The target is a DUF2500 family protein from Lachnospiraceae, possibly just one domain of it: MTICYIYVSFIISKIKKKEGKIMKLTMNANYLNRESKPGIKDPNKINYTVLFMQGTDTVTLYTTEQVFNNLEIVPPMTECKVSLDYNSQYRSLRLMDVQPIKK

The starting binder is a nanobody, numbered sequentially along its chain: QVQLQESGGGLVQAGGSLRLSCAASGSIFIPSRMGWYRQAPGKLRELVAAITSGGRTNYADSVKGRFTISRDNAKNTVYLQMNSLKAEDTAVYYCNAKLTLKYAYIHYWGQGTQVTVSS

Predicted structure:
């Protein structure tokens, strides 16, 4: 009960669709930084993360190489529409897409 | 909208004690980690103490033995008991909460409460 409502109310501008255990979410947030690091247990596996900000709060999201690479041309502090999948079975929040918001 | 609200700051003489409180409002949640950071003018914000939802604590060396962090999960509230206060403890104290999900971390910050220790 408690954890689902907290992160839904914090990071979600809009719930687009609920499909069984998957909730498709969006938020507007400022892109700050991205980082890639070799895995500790498997150095051949690369972990990709992206950092966003809303006001004083921050959110770090693991993502795919494709989404990570698409951010290469996006300047820091660019406001983005961020697409997320929440899976209630695993209590996971996945970064699915980032689109810079045009002026 | 989740907000962290600090209270309990103020002016106290060296050797004295204060108890800070930080309550989460706006939504019900149990953060994986809550803690206190402090920042003196012209200095970087530093960790003072942190506590996990399971009760594991971590303290800065400068406060060990003098400060005690505790947590009431039912109230989503974290406390910092500050004893034997020194002038160097003067700072703005900020509450922090970390929510950990699979593939994501979220950090919330409070607005801060001033602690001033007079000689």
């Amino acid at each position: 009960m408690t954890i689902c409502y907290i992160y839904v109310s914090f990071i979600i501008s809009k719930i687009k669709k609920k499909e069984g255990k998957i909730m498709k979410l969006t938020m507007n947030a400022n892109y700050l930084n991205r980082e890639s690091k070799p895995g500790i247990k498997d150095p051949n596996k690369i972990n990709y993360t992206v950092l966003f900000m809303q006001g004083t709060d921050t959110v770090t999201l693991y993502t795919t190489e494709q989404v990570f690479n698409n951010l290469e041309i996006v300047p820091p502090m660019t406001e983005c529409k961020v697409s997320l999948d929440y899976n209630s079975q695993y209590r996971s929040l996945r970064l699915m897409d980032v689109q810079p918001i045009k002026k | 909208q989740v907000q962290l609200q600090e209270s309990g700051g103020g002016l106290v003489q060296a050797g004295g004690s204060l108890r800070l409180s930080c309550a989460a409002s706006g939504s019900i949640f149990i953060p994986s980690r809550m803690g206190w950071y402090r920042q003196a003018p012209g200095k970087l914000r530093e960790l003072v103490a942190a506590i996990t939802s399971g009760g594991r604590t971590n303290y800065a060396d400068s406060v060990k033995g003098r400060f005690t962090i505790s947590r009431d999960n039912a109230k989503n509230t974290v406390y910092l008991q500050m004893n034997s206060l020194k002038a160097e403890d003067t700072a703005v104290y900020y509450c922090n909460a970390k929510l950990t999900l699979k593939y994501a971390y979220i950090h919330y910050w409070g607005q801060g409460t001033q602690v001033t220790v007079s000689s």

All structures and binding effects here are computed, and none has been measured.

## Variant 1

The binder's swaps are Phe29→Val in CDR1 and Tyr105→Ile in CDR3. Phe29 has no steady target contact, while Tyr105 pairs backbones with target Thr60 and rests against Thr60 and Tyr62. This variant's predicted binding is on par with that of the parent (the best design so far), which stays. Ile105 keeps only the backbone hydrogen bond, suggesting the ring adds little in this setting.

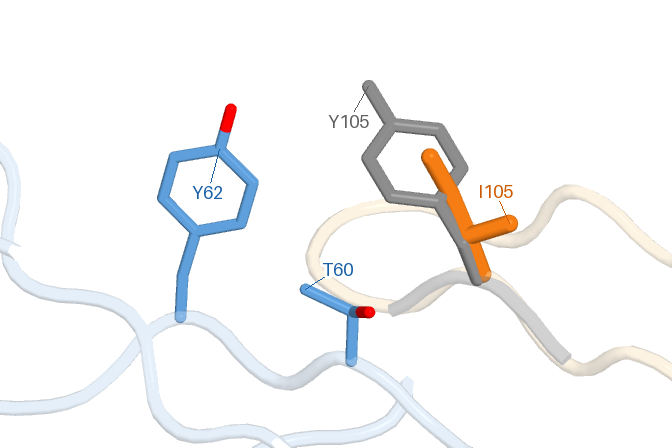
Tyr105→Ile beside target Thr60 and Tyr62, with the old side chain gray, the new one orange and target residues blue. These views use one predicted model apiece and draw its polar contacts as dashes; the text follows the consensus of the predictions, so the two can differ.

## Variant 2

Next come Leu99→Ile and Ile106→Pro in CDR3, where the old residues touch target Tyr7 and Val59 respectively. Carrying these, the binder forms a weaker predicted interaction than the parent. Pro106 still meets Val59, but Ile99 only grazes target Arg91, and the pose moves. Proline suits paired strands poorly, though either swap could be responsible.

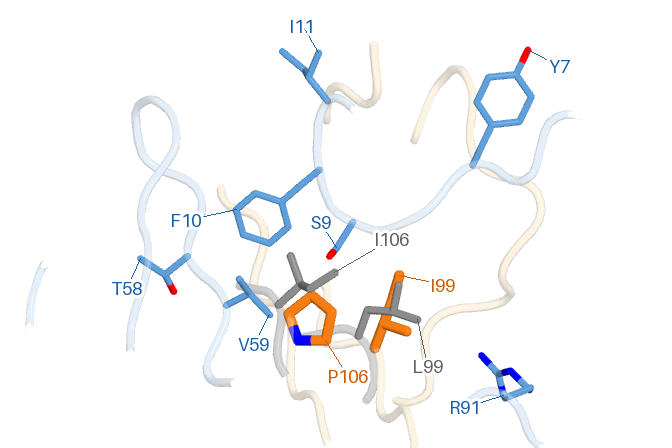
Ile106→Pro and Leu99→Ile near target Tyr7, Val59 and Arg91.

## Variant 3

Consider Tyr105→Thr alone, replacing the binder's ring against target Thr60 and Tyr62. It tends to leave predicted binding alone, and the parent stays. The backbone bond to Thr60 survives without the packing, and threonine's liking for strands may help.

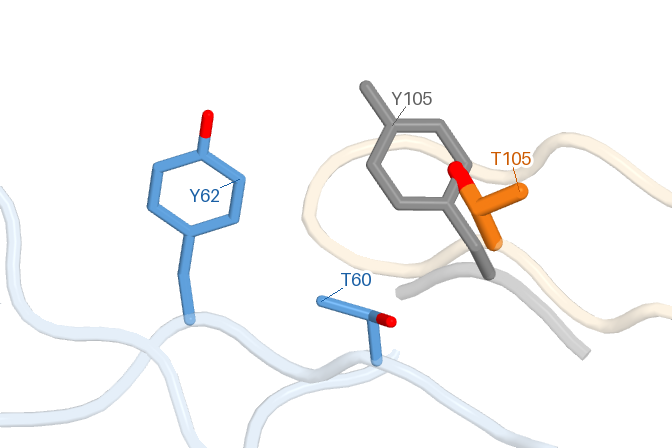
Tyr105→Thr beside target Thr60 and Tyr62.

## Variant 4

This one combines Ile30→Leu, Tyr103→Ile and His107→Phe. Ile30 makes no lasting contact, and His107 pairs backbones with target Thr58. Tyr103 does so with target Tyr62, while lying against Tyr62, Ser92 and Arg94. Predicted binding is far weaker than the parent's. No reliable pose emerges; losing the well-packed ring at 103 is a plausible cause, but is not isolated.

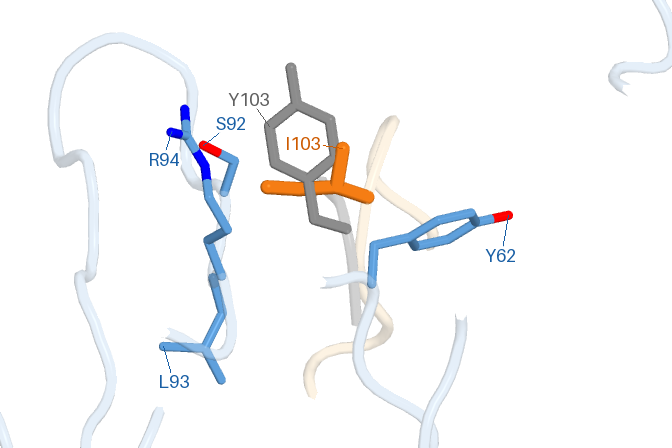
Tyr103→Ile among target Tyr62, Ser92 and Arg94.

## Variant 5

Leu101→Arg, His107→Leu and Tyr108→Ser alter CDR3 residues that meet target Leu93, Thr58 and Asp57 respectively. With them, the modelled interaction is much weaker than the parent's. The binder cannot be placed with confidence. A charge beside greasy Leu93 or the missing ring at 108 could each be costly.

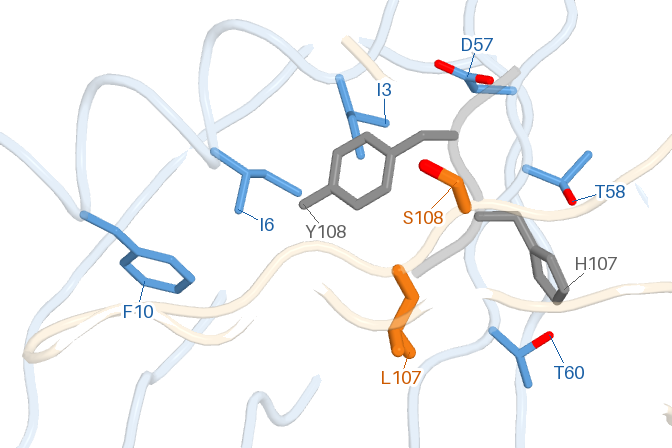
Tyr108→Ser and His107→Leu near target Asp57 and Thr58.

## Variant 6

Take Ile28→Asp with Tyr103→Val. Ile28 only brushes target Ile3 and Ile6, whereas Tyr103 sits against target Tyr62, Ser92 and Arg94. The pair worsens predicted binding sharply. Again the pose is uncertain, perhaps because valine is too short to cover that surface, although Asp28 may contribute.

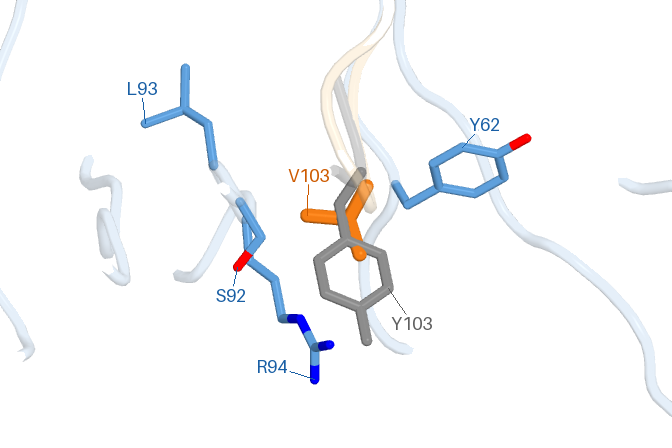
Tyr103→Val among target Tyr62, Ser92 and Arg94.

## Variant 7

The lone swap is His107→Asp, at a CDR3 residue that pairs backbones with target Thr58. Predicted binding is stronger than the parent's, so this becomes the new parent. The pose shifts, yet Asp107 makes just the same backbone bond. Its contacts do not explain the gain.

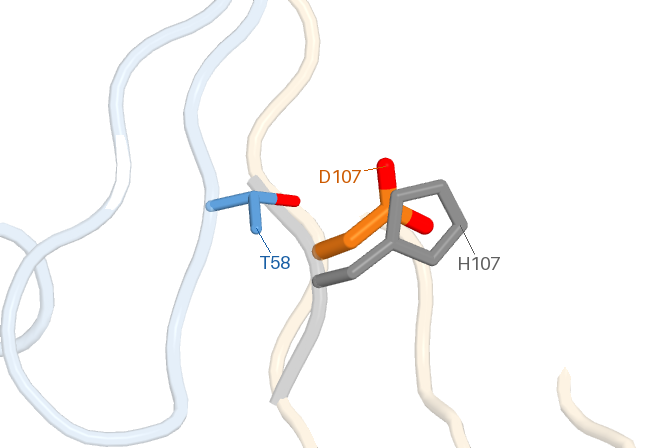
His107→Asp beside target Thr58.

## Variant 8

Tyr103→Gln changes only the binder residue that bonds to target Tyr62's backbone and now leans on Ser92 and Arg94. Carrying it, the binder forms a far weaker predicted interaction. No dependable pose remains. This isolates position 103: a flexible polar chain apparently cannot substitute for the flat ring.

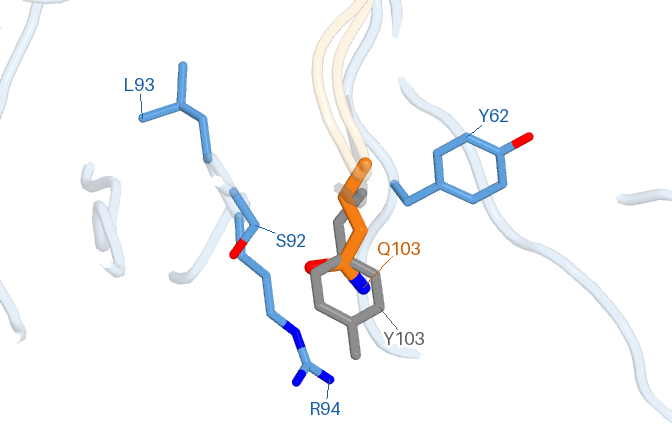
Tyr103→Gln among target Tyr62, Ser92 and Arg94.

## Variant 9

Consider Phe29→Ile, Lys102→Arg and Tyr103→His. Phe29 now touches target Arg91, Lys102 pairs backbones with target Arg91 and Leu93 and touches Ser92, and Tyr103 lies on Ser92 and Arg94. The set tends to worsen predicted binding.

In a shifted pose, Ile29 meets target Ile6 and Tyr7, and Arg102 keeps lysine's contacts. His103 packs against Tyr62 and Arg94 and hydrogen-bonds to Ser92 and Arg94. A ring at 103 thus seems to preserve docking, but the decline cannot be pinned on one swap.

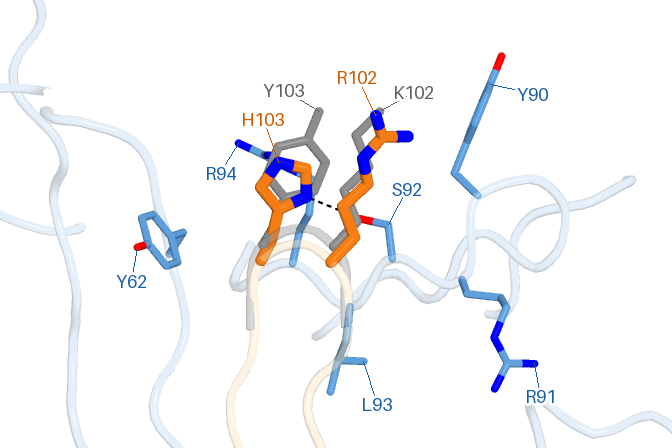
Tyr103→His and Lys102→Arg near target Tyr62, Arg91, Ser92 and Arg94.

## Variant 10

Here the swaps are Ser27→Ala, Ala104→Gly and Tyr108→Asn. Ser27 has no regular partner, Ala104 touches target Leu93, and Tyr108 rests on target Ser9 and Asp57. Computed binding falls far below the parent's, with no trustworthy pose. Glycine may loosen the strand while asparagine offers less packing surface, but their effects are not separable.

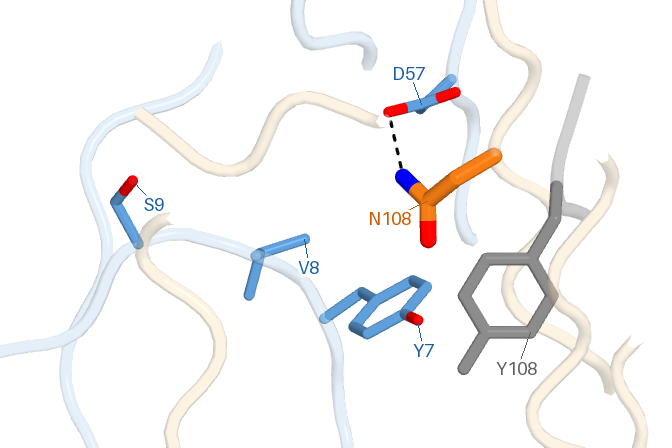
Tyr108→Asn near target Ser9 and Asp57.

## Variant 11

Thr100→Trp, Tyr105→Ser and Asp107→Gln all lie in CDR3. Thr100 lacks a steady contact, Tyr105 bonds to and rests on target Thr60, and Asp107 bonds to target Thr58. With these, the predicted interaction is weaker than the parent's. Trp100 finds no partner, and both backbone bonds persist, though the packing at 105 goes. Giving up the helpful Asp107 may be part of the cost.

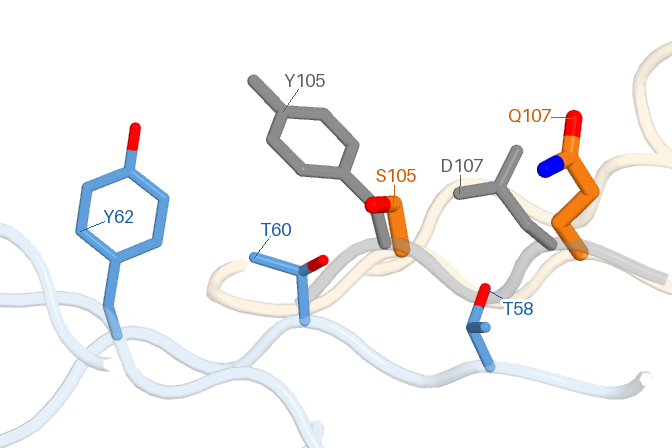
Tyr105→Ser and Asp107→Gln near target Thr58, Thr60 and Tyr62.

## Variant 12

Take Ser27→Asp and Ser32→Asp, at CDR1 positions with no consistent target contact. They tend to improve predicted binding, and both carry forward. Asp27 hydrogen-bonds to Ser13 in the target's helix, Asp32 stays unpartnered, and binder Tyr108 gains a contact with target Ile12. Negative charge may also suit this lysine-rich helix, though neither swap is tested alone.

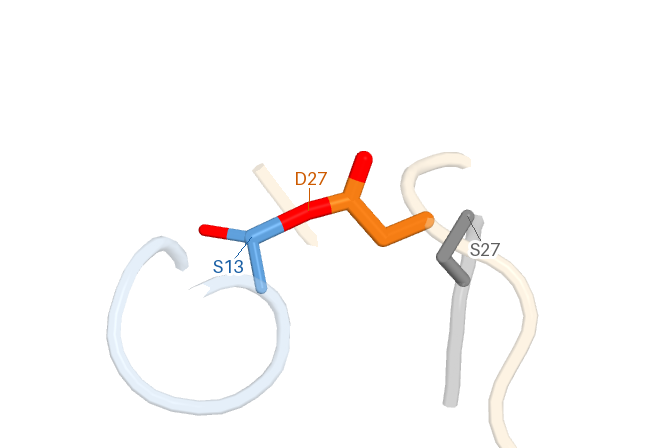
Ser27→Asp beside target Ser13.

## Variant 13

This variant pairs Phe29→Tyr with Tyr105→Thr. Phe29 now sits on target Ile12, and Tyr105 on target Thr60. Predicted binding is weaker than the parent's. Both packing contacts disappear, along with binder Asp27's bond to target Ser13. The added hydroxyl at 29 may fit poorly on the helix, but the other swap could account for the drop.

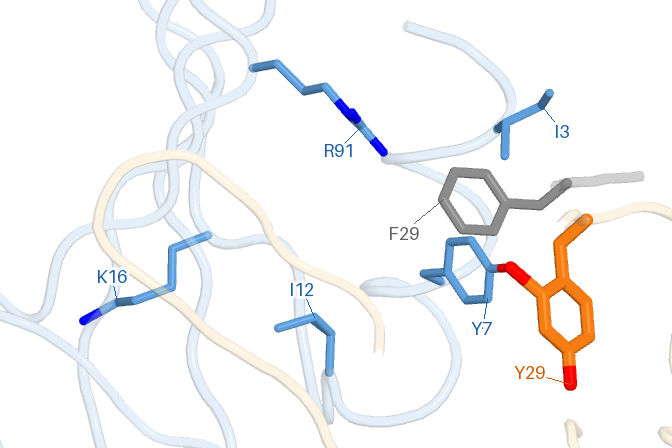
Phe29→Tyr near target Ile12, Lys16 and Arg91.

## Variant 14

Tyr105→Thr returns alone, removing the binder's ring from target Thr60 in the current parent. Carrying it, the binder forms a weaker predicted interaction. The backbone bond holds, but the pose moves and binder Gln1 and Val2 lose their contacts with the target's helix. The same swap was neutral in variant 3, so its effect evidently depends on the rest of the binder.

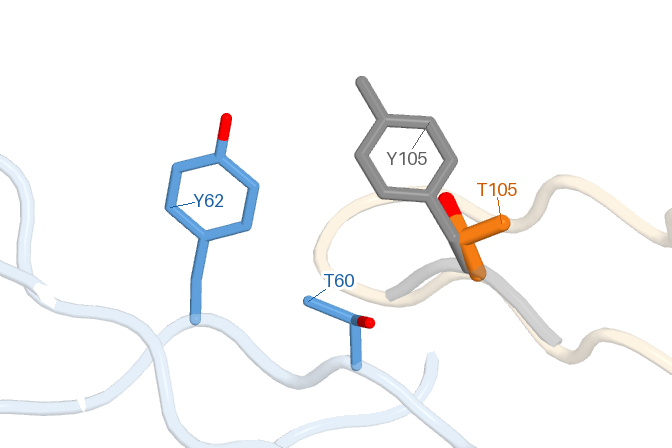
Tyr105→Thr next to target Thr60 and Tyr62.

## Variant 15

Consider Leu101→Ile, where the binder's leucine nestles against target Ile15, Arg91 and Leu93. It worsens predicted binding greatly. Ile101 reaches only Leu93, and binder Tyr108 loses target Ile12. Isoleucine branches closer to the backbone, which probably stops it bridging the target's helix and strand. Being hydrophobic is not enough here.

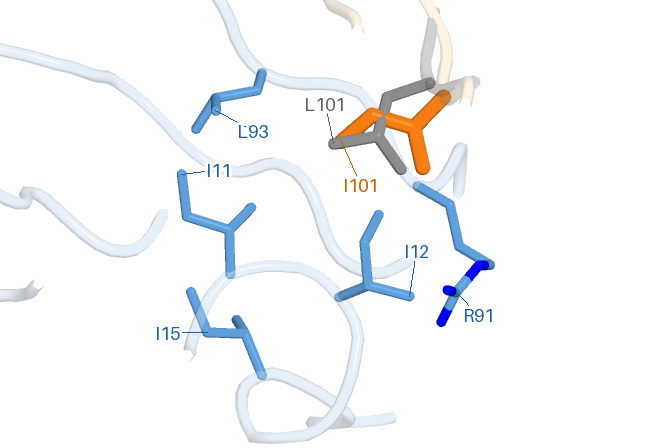
Leu101→Ile among target Ile15, Arg91 and Leu93.

## Variant 16

The swaps are Asp107→Gln and Tyr108→Arg. Asp107 pairs backbones with target Thr58; Tyr108 hydrogen-bonds to target Val8's backbone and touches Val8, Ile12 and Asp57. Modelled binding is weaker than the parent's.

Gln107 keeps its backbone bond, and Arg108 touches target Phe10 and forms a salt bridge with Asp57. However, the pose shifts, the Val8 bond goes, and binder Gln1 and Val2 lose their helix contacts. The new charge pair apparently does not repay the combined losses.

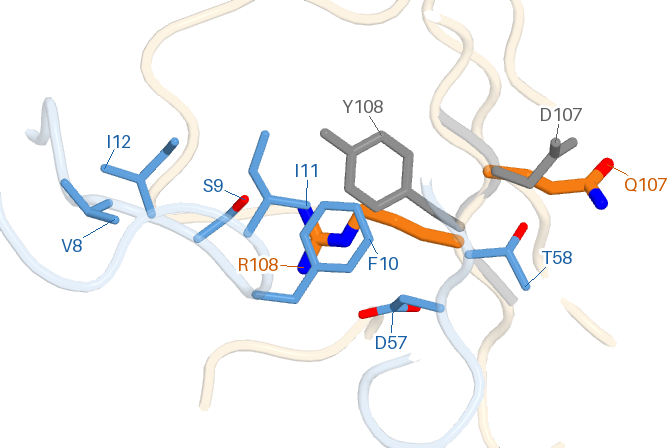
Tyr108→Arg and Asp107→Gln near target Val8, Phe10, Asp57 and Thr58.

## Variant 17

Ile28→Thr, Leu101→Phe and Tyr105→Asp come together. Ile28's backbone bonds to target Lys16, Leu101 meets target Ile15, Arg91 and Leu93, and Tyr105 lies on target Thr60. With these, the predicted interaction is stronger, making this the new parent.

Phe101 keeps leucine's partners and adds target Tyr86, while binder Asp32 gains a salt bridge to Arg91 and binder Thr100 a backbone hydrogen bond to it. Thr28 only skims the helix, and Asp105 keeps just its backbone bond. Fuller packing at 101 is a plausible reason, but no variant isolates it.

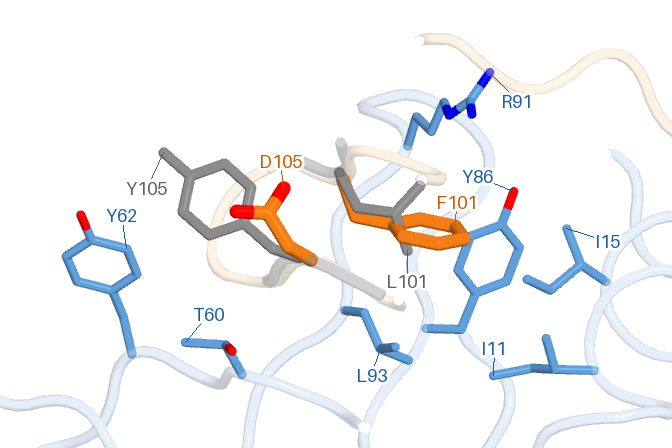
Leu101→Phe and Tyr105→Asp near target Ile15, Thr60, Tyr86, Arg91 and Leu93.

## Variant 18

Take Phe101→Arg, Tyr103→Ile and Asp107→Glu. Phe101 sits among target Ile15, Tyr86, Arg91 and Leu93, Tyr103 covers target Tyr62, Ser92 and Arg94, and Asp107 bonds to target Thr58. Predicted binding worsens steeply, and no convincing pose is found. Two well-packed rings go at once, and arginine at 101 would probably be repelled by Arg91.

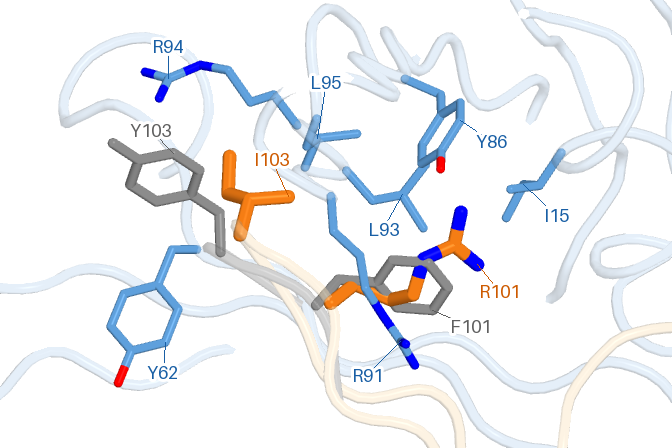
Tyr103→Ile and Phe101→Arg, overlaid on the parent's pose, near target Tyr62, Tyr86, Arg91 and Arg94.

## Variant 19

Here the binder has Thr28→Ile and Lys102→Gln. Thr28 skims target Ile12 and Lys16, while Lys102 pairs backbones with target Arg91 and Leu93 and touches Ser92. Predicted binding is on par with the parent's, so neither swap is kept. Both residues retain those contacts, and binder Phe29 gains target Ile15, Lys16 and Arg91. Position 102 seems to work mainly through its backbone.

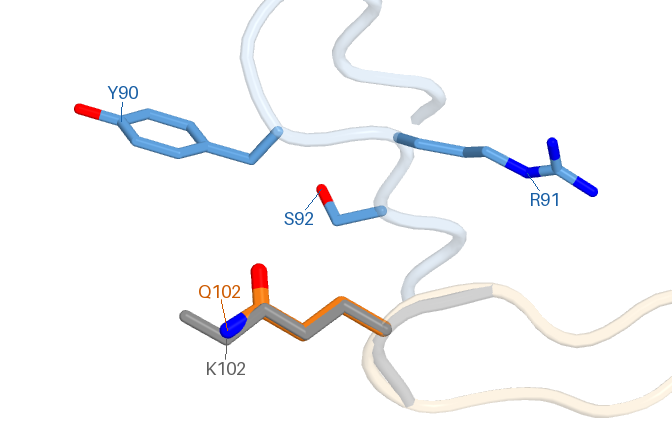
Lys102→Gln near target Tyr90, Arg91 and Ser92.

## What the predictions favor

The best design is variant 17, with far stronger predicted binding than the start. It carries Ser27→Asp, Ile28→Thr, Ser32→Asp, Leu101→Phe, Tyr105→Asp and His107→Asp: QVQLQESGGGLVQAGGSLRLSCAASGDTFIPDRMGWYRQAPGKLRELVAAITSGGRTNYADSVKGRFTISRDNAKNTVYLQMNSLKAEDTAVYYCNAKLTFKYADIDYWGQGTQVTVSS

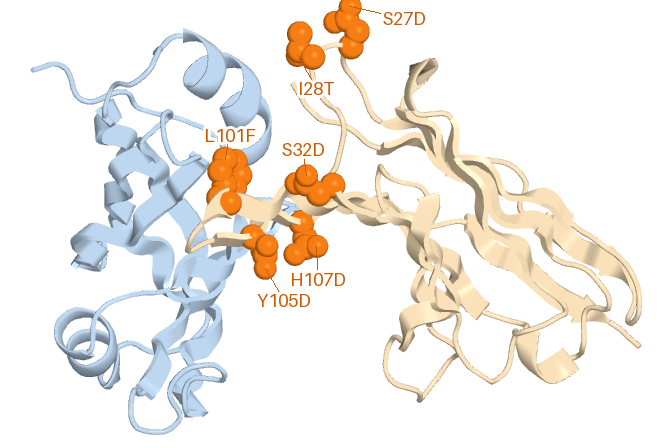
The final complex, with the target pale blue, the binder pale orange and side chains that differ from the start as orange spheres.

The predictions favor an extended CDR3 that pairs backbones with two target strands: binder 102 with Arg91 and Leu93, and binder 103, 105 and 107 with Tyr62, Thr60 and Thr58. Side chains matter most clearly at 101, where phenylalanine or leucine reaches target Ile15, Arg91 and Leu93, and at 103, where tyrosine covers target Tyr62, Ser92 and Arg94. The best design also keeps Ala104 and Ile106 against hydrophobic target residues, and Tyr108 between target Val8 and Asp57.

Aspartate is favored at binder 107 and, as a pair, at 27 and 32, with Asp32 ending up against target Arg91. Position 102 looks more permissive, while tolerance at 105 depends on context.

The clearest things to avoid are isoleucine at 101 and a side chain without a ring at 103. Arginine at 101, glycine at 104, proline at 106 and replacements for Tyr108 also look unfavorable in the predictions, though each appears only alongside other swaps.